The surface this nanobody covers is mostly helical, a mix of hydrophobic and charged side chains on the UPF0122 protein BN85306380 from Mycoplasmatota. The structures are all models, and each effect on binding described here comes from calculation rather than experiment.

The target sequence, possibly one domain of the protein: MDTLEKNQRLNALYSIYQDLLTEKQRLYFNAYYLDDYSLQEVATLFQVSRNAVFDQLKKTEEHLVKFEDVLKLNEQKEKRKAYLTSYFETKDTDYLIKLKEMDEI

The starting nanobody: QVQLQESGGGLVQPGGSLRLSCAASGSISSIPLMGWYRQPPGKQREWVATINSQGKTIYADSVKGRFAISRDNAKNTVYLQMNDLKPEDTAVYYCNARSGGAKSWGQGTQVTVSS

Co-folded model of the target and the binder:
């Protein structure tokens, strides 16, 4: 997965799971991924070492991946989007039935 | 939107146990995320535990091994079993339901852990 694809995935997971993170984890993620600060700039902002920022961001990424591995909300979101796209491309109402059944599980 | 009401809070000594309940006004069987959050005195609300519609659970590090979240879809209720309680667990505990972009919160129940 290239850097752009990794960042897009992490941002998607963050939009879903940020409430499960600590305040510190959100502050570092926002500064680095949303506000485009470098690792050194984040380190200066929070008065910590560059390695501490890197370690905190890595742990946050691991938490987001773990939340998705267990809870599967992004996977379900992408599945709903795929069914809807397939309905508009084919007009096959079976895709609408599948979409309805996901919410009835 | 579902309405949520927490109960089961109270005063307990360190090392004690409590079971919180969160009664929902409607069916919870299709709600993808139900969870517990807490707000300690003078602090921001923090996440405690989450359970998905298939019963998979995940916990904050501070409560892992001591707390257990569960759901009973037939009774439209989510529980938080809290064991080995510590003074730092003192907080107002809130139940939360998330479906799509919508969030529902209960009014909270006070848990106080002190000798």

Numbering runs sequentially along each chain, not by an antibody scheme. At the outset, the binder's L33, W47, T50, N52 and I58 cover a patch formed by the target's L20, K66, F67, V70, L71 and L73. The binder's Y37, R98 and K103 meet the target around I16 and D19.

We begin in CDR2 with S53→R/I58→L. S53 has no lasting contact, while I58 lies against the target's K66, F67, V70 and L71. The edits are predicted to tighten the binder's grip, and this design becomes the current lead. R53 forms a salt bridge with the target's D103 and rests on I105, although it also approaches the positive R80. L58 keeps the hydrophobic contacts but lets go of K66. The new salt bridge is a plausible source of the gain, but neither edit is tested alone.

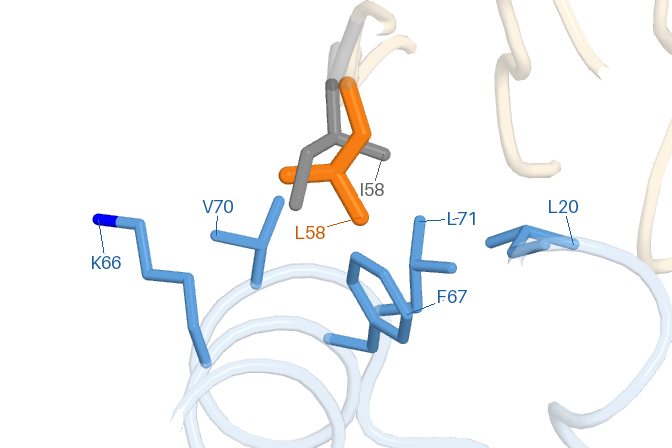
I58→L beside the target's L20, K66, F67, V70 and L71, with the old side chain gray, the new one orange and target residues blue. Here and below, any dashes link polar atoms that lie close in one sampled model; the text goes by what most predictions agree on, which may be fewer bonds.

In N52→R/R98→Y, both original residues hydrogen-bond to target backbone: N52 at L71, which it also leans on, and R98, in CDR3, at I16. The variant looks like a far worse binder than the current lead in the prediction. No reliable pose emerges, so there are no new contacts to read. Backbone hydrogen bonds demand a particular reach and angle, and either replacement could spoil one.

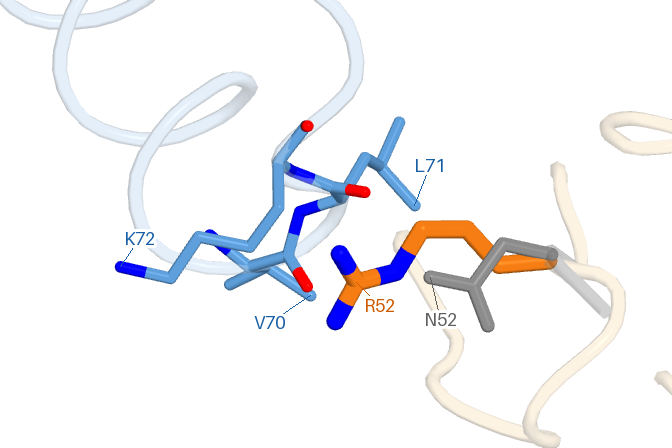
N52→R laid onto the earlier pose, near the target's V70, L71 and K72.

L58→W/R98→N changes the leucine sitting on the target's F67, V70 and L71, along with the arginine bonded to I16. Against the current lead, it likely loses on binding by a wide margin. The model cannot place the binder with any certainty. Tryptophan may be too bulky for the patch, asparagine too short to reach I16, or both.

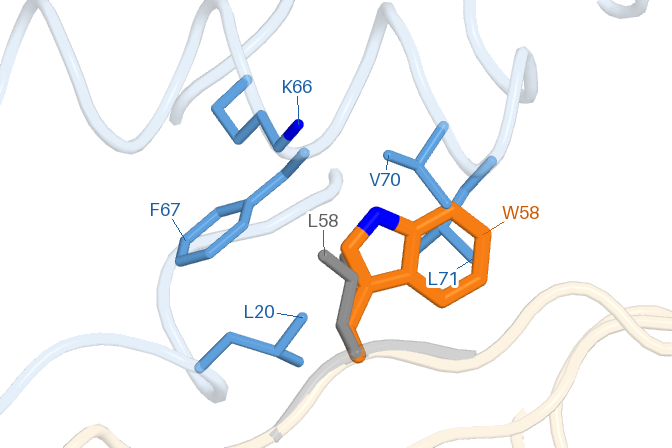
L58→W laid onto the earlier pose, among the target's L20, K66, F67, V70 and L71.

P32→L replaces a CDR1 proline that only grazes the target's L73. In the model, this seems to favor complex formation, and the design takes over as the current lead. L32 brushes both L73 and R80, which hardly explains the gain. Removing proline's backbone constraint may let the loop settle better.

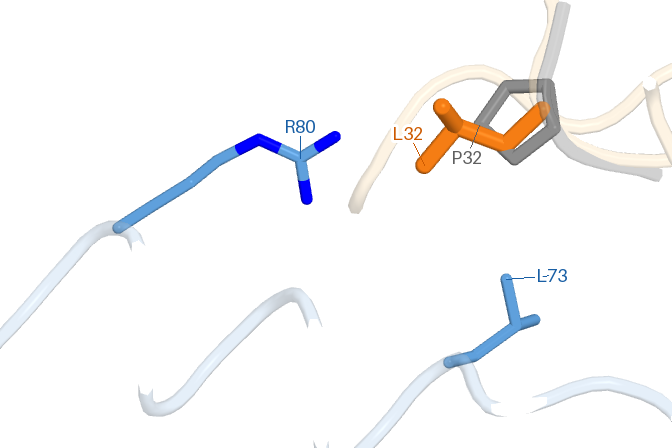
P32→L near the target's L73 and R80.

L58→I/K103→I restores the original residue over the target's F67, V70 and L71 and removes the CDR3 lysine paired with D19. The predicted grip stays about as it was, so neither edit is kept. I58 regains the target's K66, and I103 scarcely reaches D19. Elsewhere, the binder's R98 picks up a salt bridge to D19, its Q44 meets E23, and its Q54 hydrogen-bonds to Q76. These contacts may offset the lost ion pair.

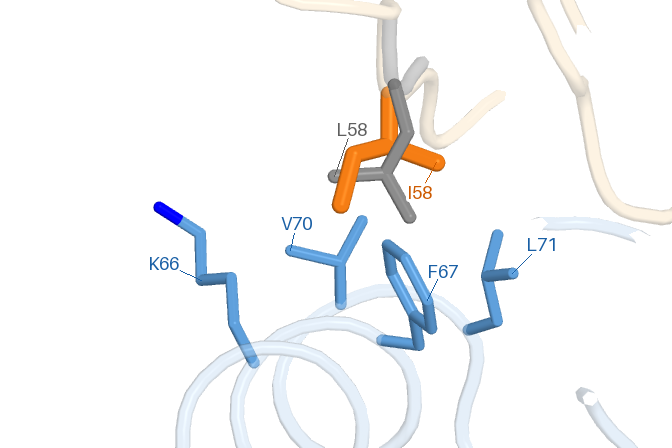
L58→I against the target's K66, F67, V70 and L71.

A102→G/K103→S alters the same lysine, salt-bridged to the target's D19, and a neighboring alanine with no regular contact. The modelled variant looks like neither a better nor a worse binder, and the current lead stands. Neither new residue engages the target. Since nothing appears to replace the salt bridge this time, it probably contributes little, as is common for ion pairs exposed to water.

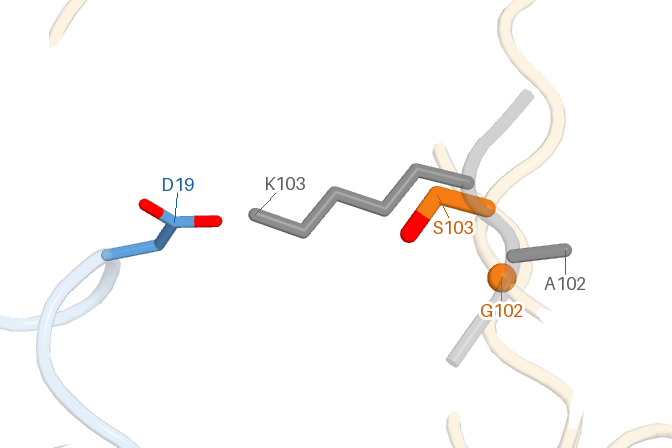
A102→G/K103→S near the target's D19.

L33→R/R98→V exchanges the CDR1 leucine that lies on the target's L71 and L73, and the arginine that bonds to the I16 backbone. It likely loses heavily on binding against the current lead. No dependable pose is found. A charge pressed against two leucines should be costly, and a valine side chain cannot make the hydrogen bond, so both edits are suspect.

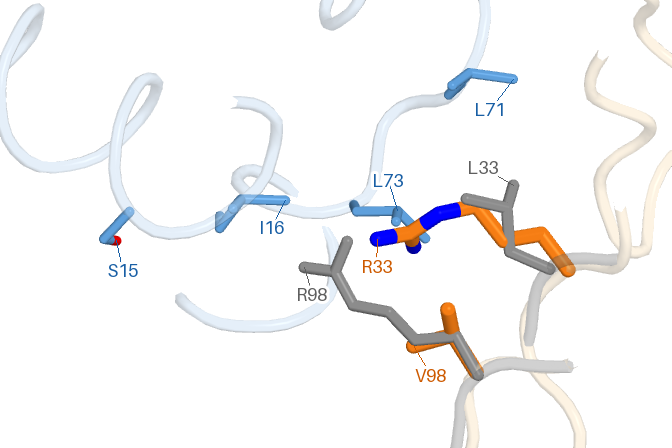
L33→R/R98→V laid onto the earlier pose, with the target's S15, I16, L71 and L73.

T57→D/R98→V combines that substitution at the I16-bonded arginine with an edit to a CDR2 threonine that just skims the target's V70. Relative to the current lead, it seems to disfavor the modelled complex. D57 skims V70 as before, while V98 holds no lasting contact. The missing hydrogen bond is the simplest explanation, though the new negative charge could also matter. The loss is milder than in the previous design, hinting that R33 did harm of its own there.

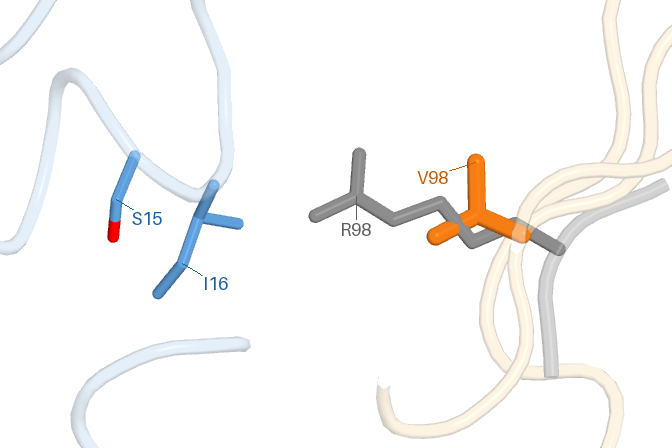
R98→V beside the target's S15 and I16.

L58→Q changes only the leucine resting on the target's F67, V70 and L71. The predicted grip is greatly loosened, and the binder no longer has a well-defined pose. Glutamine is not much larger than leucine, so polarity is the probable trouble: its amide would give up water for a surface with little to offer in return.

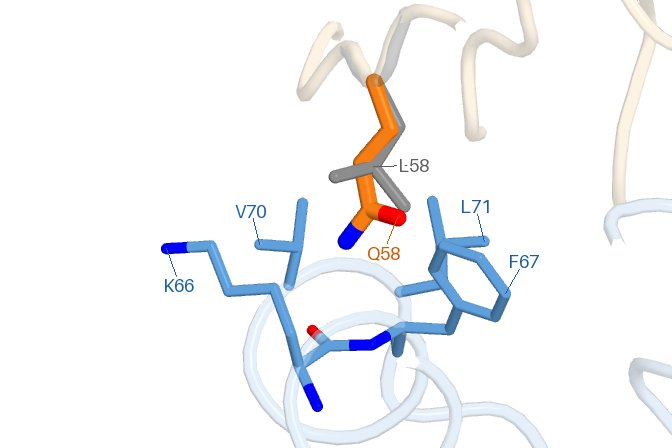
L58→Q laid onto the earlier pose, by the target's K66, F67, V70 and L71.

T50→F/R53→K edits two CDR2 residues. T50 touches the target's L71, and R53 holds D103 through a salt bridge, a backbone hydrogen bond and close packing. By prediction, the variant looks like a much worse binder than the current lead. F50 contacts the target's L20 instead. K53 keeps the backbone bond and touches I105, but loses the salt bridge.

The changes spread further: the binder's N52 leaves L71 and its L33 leaves L73, while its Y37 and R98 gain polar contacts to D19 and its W47 bonds to the L20 backbone. The large ring may be levering the binder off the hydrophobic patch, although its effect cannot be separated from the lysine's.

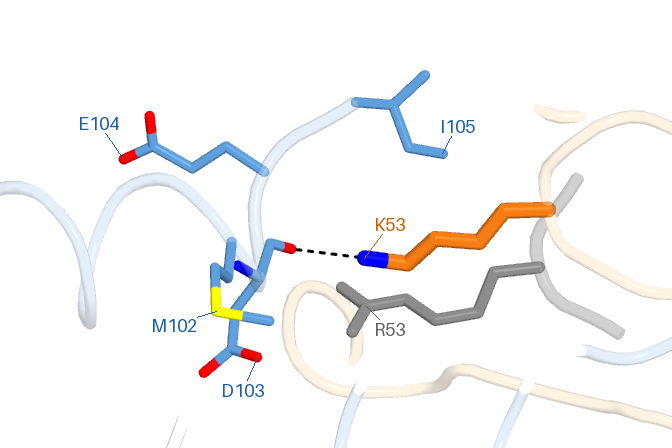
R53→K near the target's M102, D103, E104 and I105.

L58→F puts an aromatic ring in place of the leucine on the target's F67, V70 and L71. Against the current lead, it likely loses on binding, and badly. The model gives no trustworthy pose. Phenylalanine is amply hydrophobic, so size or shape appears to be the limit, which also fits the tryptophan result.

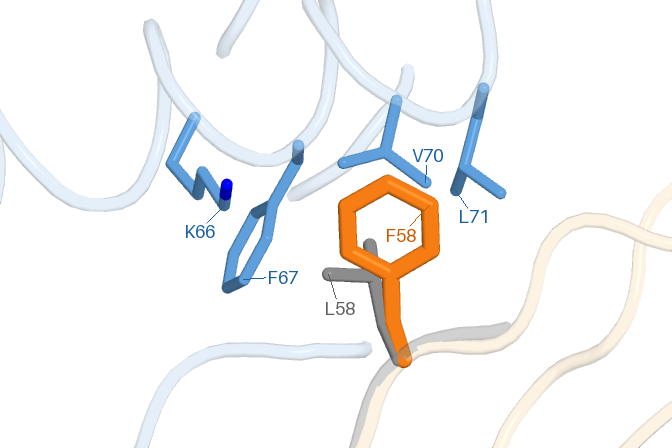
L58→F laid onto the earlier pose, by the target's K66, F67, V70 and L71.

L58→V/G100→R shortens the side chain on that same trio and replaces a CDR3 glycine that makes no consistent contact. The pair seems to favor complex formation in the calculation, and both edits pass into the current lead. V58 still reaches the target's F67, V70 and L71, and the binder's K56 now settles on V70. R100 lies along the target's R80, despite their like charges, and forms a salt bridge with D103 as the binder's R53 gives up its own. The gain could come from a closer CDR2 fit, the added CDR3 contact, or both.

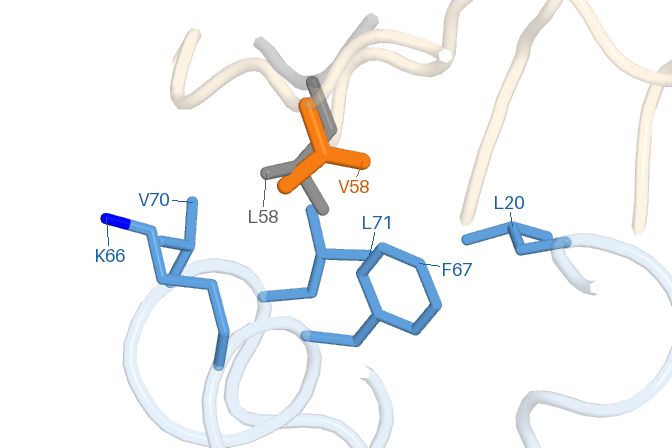
L58→V among the target's L20, K66, F67, V70 and L71.

K56→N/A102→G changes the lysine lying on the target's V70 and an alanine that stays clear of the interface. The computed grip is essentially unchanged, and the edits are not carried forward. N56 still covers V70, and G102 finds no partner. The contact with V70 apparently needs neither lysine's charge nor its length.

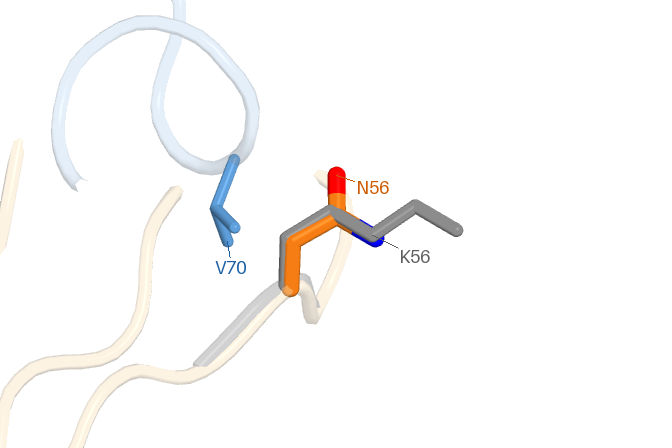
K56→N beside the target's V70.

S29→A/M34→L sits in CDR1, where S29 grazes the target's D103 and M34 has no persistent contact. The variant is predicted to bind neither better nor worse than the current lead, which is retained. A29 just reaches the target's I105, and L34 stays out of contact. These conservative swaps presumably leave the working interface alone.

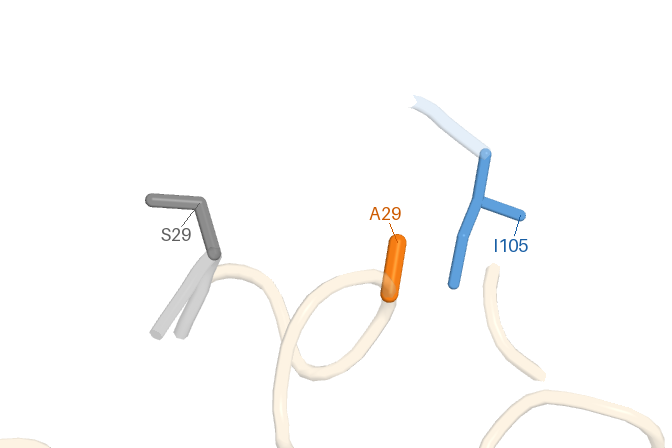
S29→A near the target's I105, with the old binder laid onto the new pose.

L33→F enlarges the residue that spans the target's L71 and L73. It likely loses on binding to the current lead. F33 keeps L73 but misses L71, and the binder's R100 comes away from R80, though its Q44 gains contact with E23. The rigid ring seems unable to nestle against both leucines and may tilt the binder.

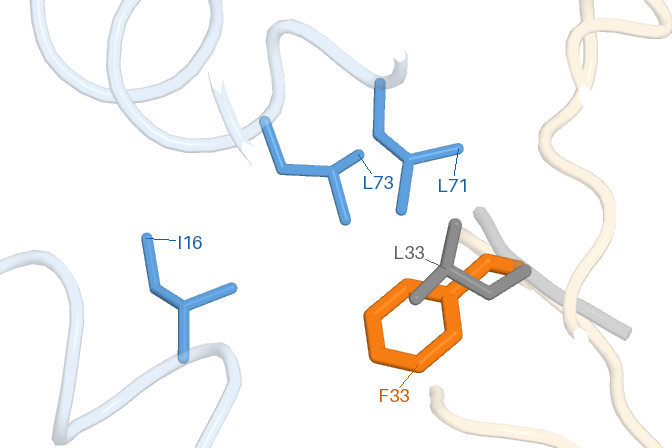
L33→F with the target's I16, L71 and L73.

S29→K/R100→H replaces the serine that grazes the target's D103 and the arginine that pairs with D103 while lying against R80. The edits seem to leave predicted complex formation unaffected, so the current lead stays. K29 has no stable contact. H100 keeps the packing on R80, losing both the salt bridge and the close approach of like charges. Those two changes may cancel, or the packing may be what counts here.

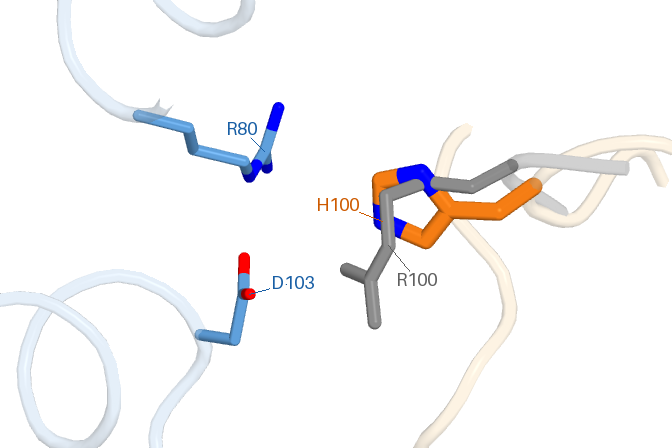
R100→H beside the target's R80 and D103.

The best design overall is the one produced by L58→V/G100→R. It differs from the start by P32→L/S53→R/I58→V/G100→R and is predicted to bind far better, with a confidently modelled interface.

Its sequence: QVQLQESGGGLVQPGGSLRLSCAASGSISSILLMGWYRQPPGKQREWVATINRQGKTVYADSVKGRFAISRDNAKNTVYLQMNDLKPEDTAVYYCNARSRGAKSWGQGTQVTVSS

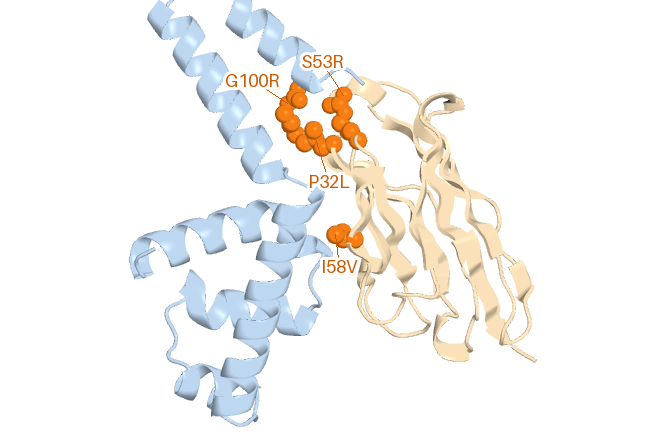
The whole final complex, with the target pale blue, the binder pale orange and the side chains that differ from the start as orange spheres.

The predictions favor a close, nonpolar fit over the target's L20, F67, V70, L71 and L73. Binder position 58 does best with valine, leucine or isoleucine, and position 33 with leucine, supported by W47 and a small T50. Aromatic rings at 33 and 58 and a polar amide at 58 are disfavored, and a ring at 50 or a charge at 33 is suspect. Leucine is preferred to proline at 32.

Around that core, the models favor keeping the binder's N52 and R98, which hydrogen-bond to the target backbone at L71 and I16. Every design that replaces them fares worse, though always with a second edit present. Toward the target's R80, D103 and I105, the favored arrangement is arginine at 53 and a side chain at 100 that can lie against R80, either arginine or histidine. Binder positions 29, 34, 56, 102 and 103 tolerate the changes tried, and the salt bridge from K103 to the target's D19 appears dispensable.